Researcher: The target is an archaeal PIN domain-containing protein, possibly just one domain of it, and the binder is a 67-residue minibinder.

Target: MIIIIDVNVFLSALIKDSTTREIILTYEQEFCFPEKSLQKIRKYKKLIQQKSGLSDLEFLKLFHTLLKFIRIIPDEELLAYWDEAKLIMEHIDPEDVTFIAAALSQEGAIIWSDDRHFEKQDKVITLKTKYLIHLFKNH

Starting binder: NRFRRFRRDMRREFRALQDAAPRLTLDEIADIVEDLIFRLPEFAGPGQREEISELIEELLDFLESQQ

Modelled complex:
């Protein structure tokens, strides 16, 4: 299953959400994240460290470890679906257009998000963390 | 061949630090490692990413050994 991780799910895995982190590190799914959104992770580095207590080295080790299990979708692939994604999502939340474009670029992809904004569109399936925990732990 | 030059330069600096005559401070190395991690998507092909990832791991292990 191809699973697009939203920013808040990635942040949770970095901060101390052991469940989100465990899902990424241990379940053999194809987790993806849009290249365009990586700069948000960099922008939030100091906030992540403040909330997590991670040193610079601990942050770098954790982030690098998570990236081994996450395929980054290049901006070029996002751009090809950008206009379609805007039609679906821009009127709901412009910041989430990127994740719709990422999902459209990957056949059969779902979005992993706890954000209810994704429920306001019906073109891309969105699954919440509790559902993924149930799905993966019953196998 | 920007990737190959960058990799060579990082391996040279890593060896210099191991020989106790570093050309860079530990903070400067950590900044380089951070930049490498955030630039992984710029490198084409799984083999290039894997090579950079191995270098990153070596540098992180070195930094950890200095704490």
């Amino acid at each position: 299953m191809i699973i697009i991780i939203d920013v808040n799910v990635f942040l949770s895995a970095l901060i101390k959400d052991s469940t989100t982190r465990e899902i990424i590190l241990t379940y053999e799914q194809e987790f993806c994240f849009p290249e365009k959104s990586l700069q948000k992770i960099r922008k939030y580095k100091k906030l992540i460290q403040q909330k997590s207590g991670l040193s610079d080295l601990e942050f770098l080790k954790l982030f690098h470890t998570l990236l081994k299990f996450i395929r980054i979708i290049p901006d070029e692939e996002l751009l090809a679906y950008w206009d379609e994604a805007k039609l679906i999502m821009e009127h709901i939340d412009p910041e989430d257009v990127t994740f719709i474009a990422a999902a459209l670029s990957q056949e059969g992809a779902i979005i992993w998000s706890d954000d209810r904004h994704f429920e306001k569109q019906d073109k891309v399936i969105t699954l919440k963390t509790k559902y993924l925990i149930h799905l993966f732990k019953n196998h | 061949n920007r990737f190959r030059r960058f990799r060579r330069d990082m391996r040279r600096e890593f060896r210099a630090l191991q020989d106790a005559a570093p050309r860079l401070t530990l903070d400067e190395i950590a900044d380089i490692v951070e930049d490498l991690i955030f630039r992984l998507p710029e490198f084409a092909g799984p083999g290039q990413r894997e090579e950079i990832s191995e270098l990153i791991e070596e540098l992180l292990d070195f930094l950890e050994s200095q704490q």

What is the site like?

Modeller: It is mostly helical, with the target's hydrophobic Leu38, Leu57, Leu60, Phe63 and Leu67 lying among His64 and the positive Arg42, Lys45, Lys61 and Lys68. The binder meets it with its second and third helices. All structures and outcomes here are computed predictions, not measurements.

Researcher: What does mutating the binder's glutamate 64 to serine do?

Modeller: Glu64, on the third helix, touches target Leu57 and forms a salt bridge with Lys61. The design ranks about level and is not kept. Serine hydrogen-bonds to Lys61, which may compensate for the lost bridge.

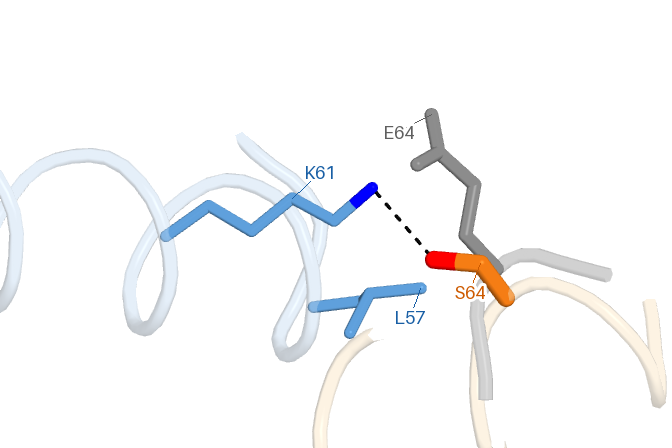
Glutamate 64 to serine beside target Leu57 and Lys61, with the old side chain gray, the new one orange and target residues blue. These views use one predicted model apiece and draw its polar contacts as dashes; the text goes by what most predictions agree on, which may be fewer bonds.

Researcher: And valine 33 to threonine, glutamate 57 to lysine, leucine 63 to valine and glutamate 64 to aspartate?

Modeller: Val33 grazes target Leu60, Leu63 touches target Leu57, and the glutamates pair with target Lys68 and Lys61. The predicted loss is large, with no reliable placement of the binder. Lysine facing Lys68 may contribute through repulsion.

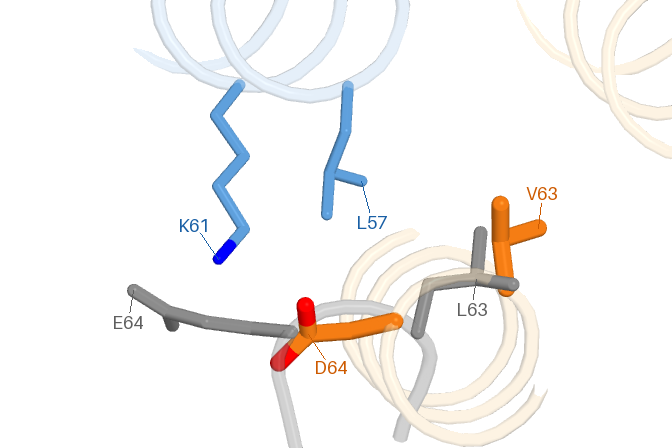
Glutamate 64 to aspartate and leucine 63 to valine, near target Leu57 and Lys61.

Researcher: What about isoleucine 37 to glutamate, arginine 49 to leucine, glutamate 57 to glutamine and glutamine 67 to tryptophan?

Modeller: Ile37, on the second helix, rests against target Leu60, Phe63 and His64, and Glu57 meets His64 and Lys68. Arg49 and Gln67 skim target Ile72 and Leu57. This design ranks far lower and its position is uncertain. Burying a charge at 37 is one plausible cause.

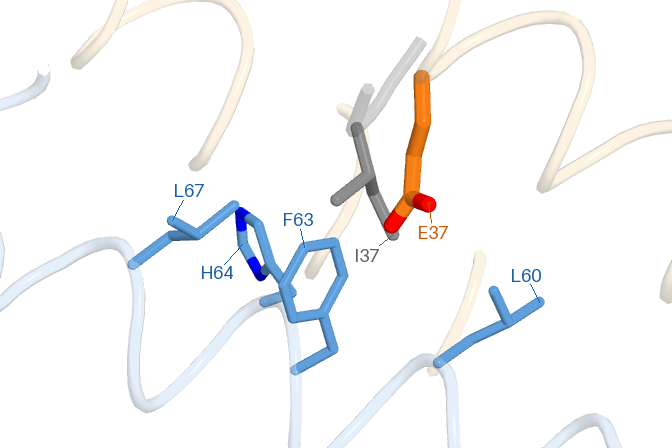
Isoleucine 37 to glutamate, overlaid on the earlier pose, among target Leu60, Phe63, His64 and Leu67.

Researcher: Alanine 30 to asparagine, glutamate 34 to arginine, proline 41 to methionine and isoleucine 56 to glutamate?

Modeller: Glu34 bridges to target Arg42 and Lys45, and Pro41 touches target Glu35, Leu38 and Ile72. Ala30 brushes the target's Leu60, and Ile56 meets its His64. The set is predicted to weaken binding greatly, leaving no dependable pose. Arginine may be repelled by Glu34's former partners.

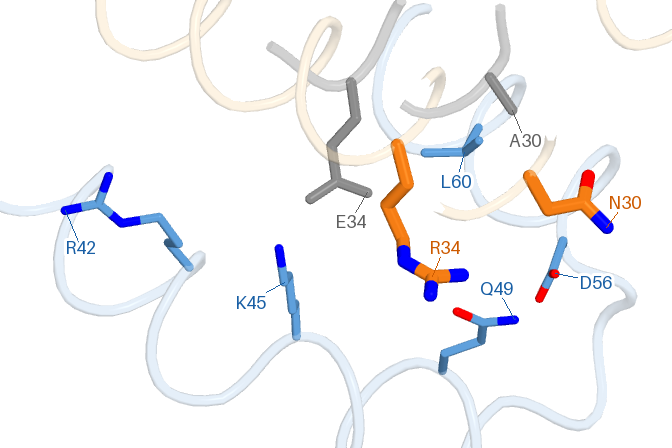
Glutamate 34 to arginine and alanine 30 to asparagine, near target Arg42, Lys45 and Leu60.

Researcher: How does isoleucine 37 to threonine fare?

Modeller: It replaces the side chain against target Leu60, Phe63 and His64, and is inferior by the score. Threonine keeps only Phe63, probably because it is too small to span that patch.

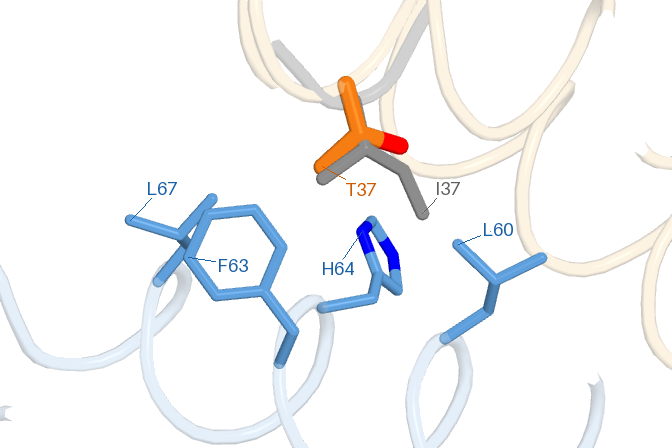
Isoleucine 37 to threonine among target Leu60, Phe63, His64 and Leu67.

Researcher: And leucine 63 to arginine?

Modeller: Leu63 sits late in the third helix, against target Leu57. The design ranks lower. Arginine still reaches Leu57, but binder Glu64 loses it, while Phe38 gains target Leu38. A charged side chain likely suits this hydrophobic spot less well.

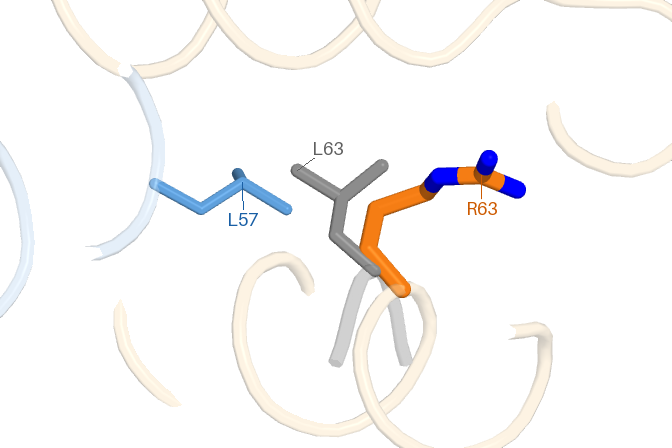
Leucine 63 to arginine beside target Leu57.

Researcher: What of glutamate 34 to tyrosine, phenylalanine 38 to glutamine, isoleucine 56 to serine and glutamine 67 to valine?

Modeller: Phe38 lies against target Ile41, Arg42 and Phe63, beside Glu34's salt bridges. Ile56 touches target His64, and Gln67 grazes Leu57. The result is a large predicted loss with no trustworthy pose, perhaps because charge pairing and hydrophobic cover go together.

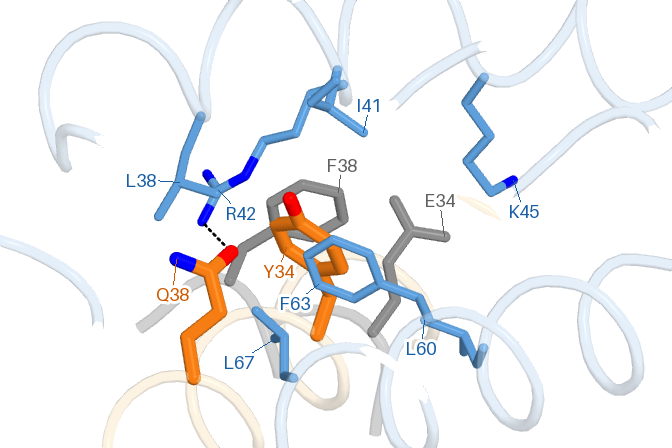
Glutamate 34 to tyrosine and phenylalanine 38 to glutamine, near target Ile41, Arg42, Lys45 and Phe63.

Researcher: Leucine 59 to methionine?

Modeller: Leu59, on the third helix, has no lasting target contact. The mutation is predicted to strengthen binding, and this becomes the working design. Methionine has no lasting contact either. Binder Pro41 trades target Glu35 for Leu67, while Ile37 loses target His64 and Glu57 fits less closely against Lys68. These shifts do not explain the gain.

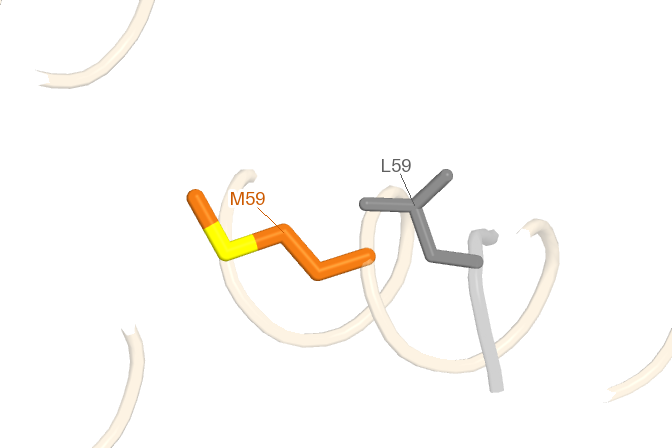
Leucine 59 to methionine, with no target residue near enough to draw.

Researcher: Phenylalanine 38 to tyrosine?

Modeller: Phe38 now touches target Ile41, Arg42, Phe59 and Phe63. The ranking is essentially unchanged, so the working design stays. Tyrosine meets target Leu38, Arg42 and Phe63, while binder Glu34 loses its bridge to Arg42. Either aromatic ring seems to serve.

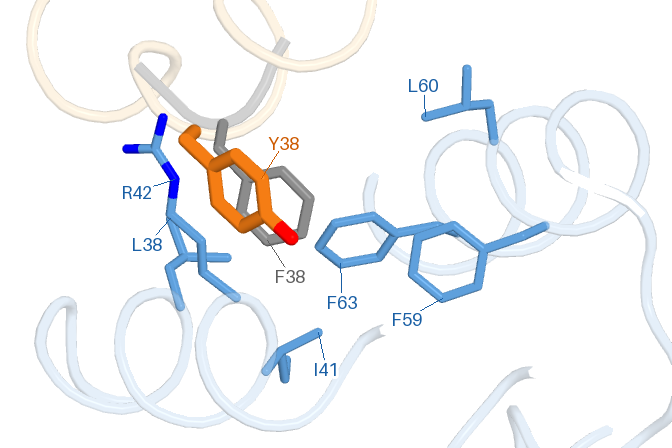
Phenylalanine 38 to tyrosine among target Leu38, Ile41, Arg42 and Phe63.

Researcher: How about arginine 2 to isoleucine, phenylalanine 38 to lysine, glutamate 42 to histidine and arginine 49 to tyrosine?

Modeller: Arg2 pairs with target Glu76, and Phe38 covers the patch around Phe63. Glu42 and Arg49 sit near like charges, target Glu35 and Arg71. The design is far inferior by the score and cannot be placed reliably. Swapping the ring for a positive charge near target Arg42 may outweigh any relief from repulsion.

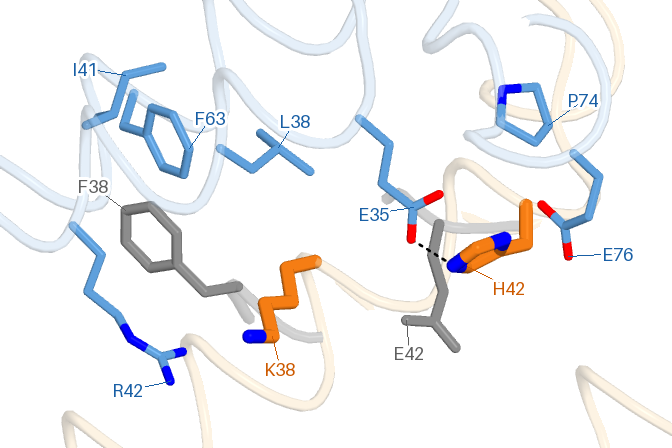
Phenylalanine 38 to lysine and glutamate 42 to histidine, near target Glu35, Arg42 and Phe63.

Researcher: And isoleucine 37 to histidine?

Modeller: In the working design, Ile37 touches target Phe63. The mutation ranks far lower, with no clear pose. The polar ring may fit poorly with its present neighbours.

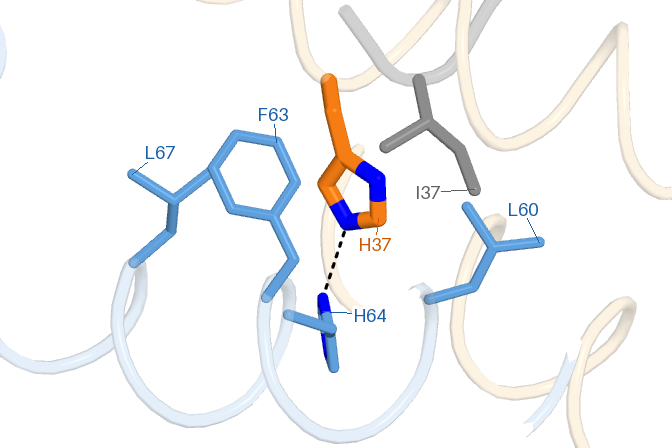
Isoleucine 37 to histidine among target Leu60, Phe63, His64 and Leu67.

Researcher: Glutamate 34 to leucine, phenylalanine 38 to methionine, leucine 60 to methionine and leucine 63 to isoleucine?

Modeller: Glu34 pairs with target Arg42 and Lys45, and Phe38 covers the Phe63 patch. Binder Leu60 meets target Leu60, Lys61 and His64, and Leu63 meets Leu57. This is a predicted loss. Leu34 spreads across target Arg42, Lys45, Phe59, Leu60 and Phe63, Met38 reaches target Leu38, Gln39 and Phe63, and Met60 picks up Leu57 as Ile63 leaves it. The added contact apparently cannot replace the ring and lost salt bridges.

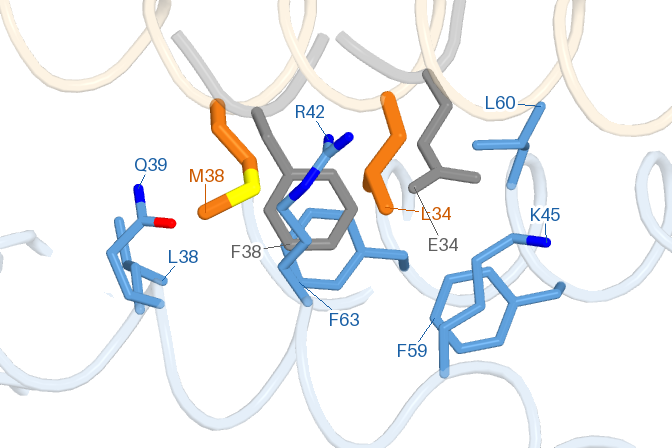
Glutamate 34 to leucine and phenylalanine 38 to methionine, near target Leu38, Arg42, Lys45 and Phe63.

Researcher: What about glutamate 34 to proline, isoleucine 37 to leucine, leucine 60 to isoleucine and glutamine 67 to alanine?

Modeller: The first three hold the target around Arg42, Phe63 and His64 respectively, and Gln67 skims its Leu57. Binding is predicted to weaken sharply, and the pose is unresolved. Proline may disrupt the second helix as well as removing a charge.

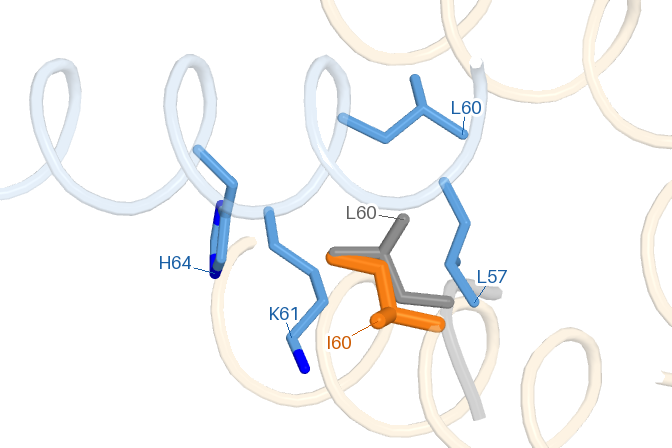
Leucine 60 to isoleucine near target Leu57, Leu60, Lys61 and His64.

Researcher: Glutamate 28 to glutamine, isoleucine 37 to histidine, phenylalanine 38 to tyrosine and serine 53 to phenylalanine?

Modeller: Glu28 makes no stable contact, Ile37 and Phe38 share target Phe63, and Ser53 hydrogen-bonds to target His64. This ranks higher and becomes the working design. His37 fits against target Leu60, Phe63, His64 and Leu67, hydrogen-bonding to His64. Tyr38 hydrogen-bonds to the backbone of target Arg42, and Phe53 covers target His64 and Lys68. Histidine alone is a large predicted loss and tyrosine alone is neutral, so the mutations probably cooperate, though none can take sole credit.

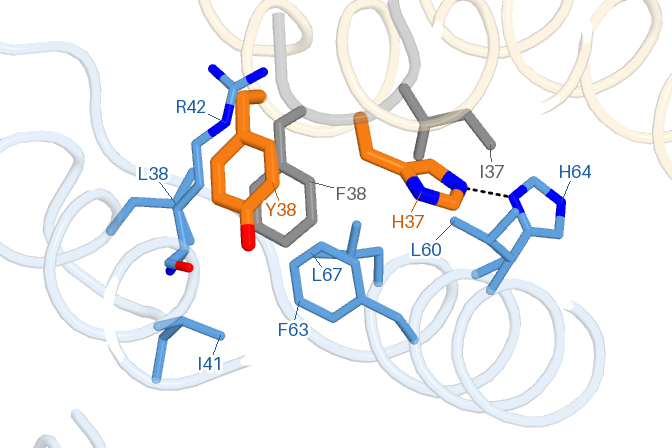
Phenylalanine 38 to tyrosine and isoleucine 37 to histidine, near target Arg42, Phe63, His64 and Leu67.

Researcher: Proline 22 to aspartate, arginine 23 to proline, glutamate 57 to aspartate and glutamate 64 to glutamine?

Modeller: Pro22 and Arg23, where the second helix begins, lack persistent target contacts. Glu57 engages target His64 and Lys68, and Glu64 pairs with Lys61. The design is superior by the score and is carried forward. Asp57 keeps the hydrogen bond and salt bridge, and Gln64 hydrogen-bonds to Lys61. The contacts explain little, but aspartate followed by proline may stabilize the start of the helix.

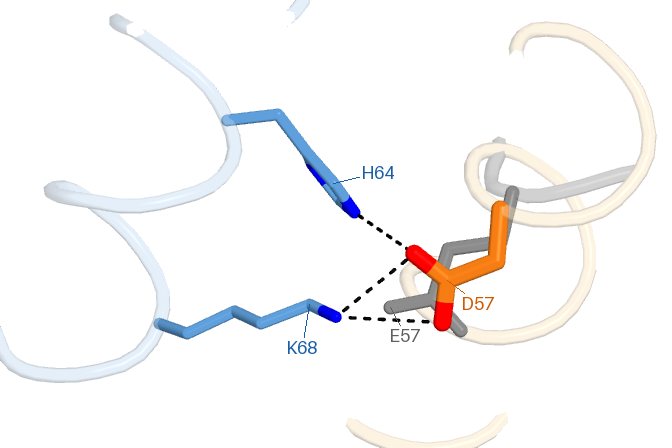
Glutamate 57 to aspartate beside target His64 and Lys68.

Researcher: And tyrosine 38 to threonine, leucine 40 to tryptophan, proline 41 to leucine and glutamine 64 to valine?

Modeller: Tyr38 touches target Leu38, Arg42 and Phe63. Leu40 meets the target's Ile72, Pro41 its Glu35 and Leu38, and Gln64 its Lys61. The predicted loss is large, without a credible pose. Losing the ring while crowding its neighbours may be responsible.

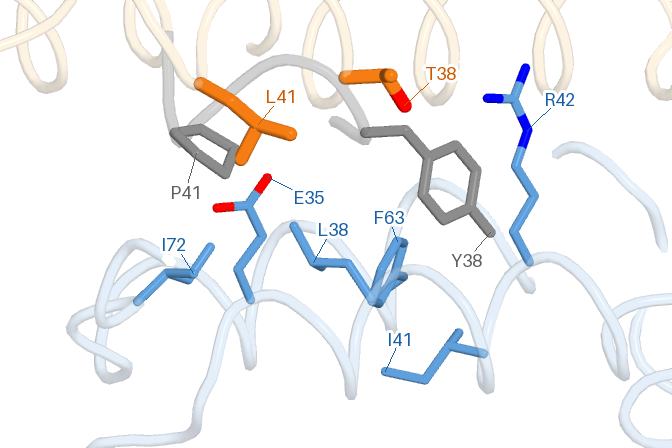
Tyrosine 38 to threonine and proline 41 to leucine, overlaid on the earlier pose, near target Glu35, Leu38, Arg42 and Phe63.

Researcher: Which design ranks highest overall?

Modeller: The one carrying Asp22, Pro23, Gln28, His37, Tyr38, Phe53, Asp57, Met59 and Gln64. It ranks far above the start, with a confidently predicted interface.

Final binder: NRFRRFRRDMRREFRALQDAADPLTLDQIADIVEDLHYRLPEFAGPGQREEIFELIDEMLDFLQSQQ

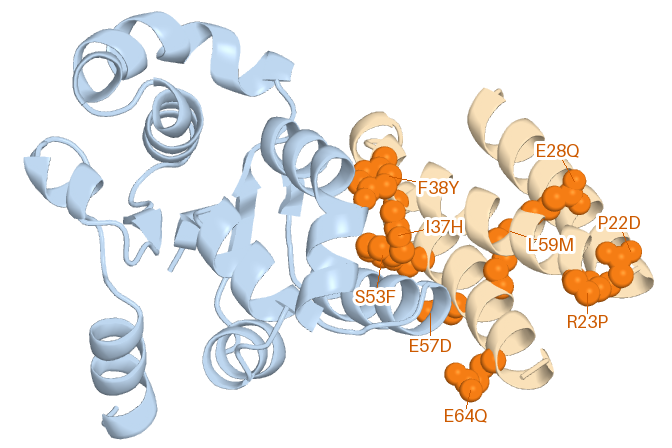
The final complex, target pale blue and binder pale orange, with side chains that differ from the start as orange spheres.

Researcher: So what does this target want from a binder?

Modeller: On the second helix, the predictions favor an aromatic ring at 38 against target Phe63 and an acid at 34 facing target Lys45, although the evidence for needing them comes from combined mutations. Position 37 suits isoleucine, or histidine when accompanied by the mutations that include Tyr38 and Phe53.

On the third helix, they favor hydrophobic residues at 53, 56 and 60 around target His64, an acid at 57 for target Lys68, leucine at 63 for target Leu57, and a hydrogen-bonding partner at 64 for target Lys61, which need not be charged.

They disfavor threonine or an unaccompanied histidine at 37 and arginine at 63. Less directly, they argue against a buried charge at 37, proline in mid-helix, and positive side chains facing the target's arginine and lysines.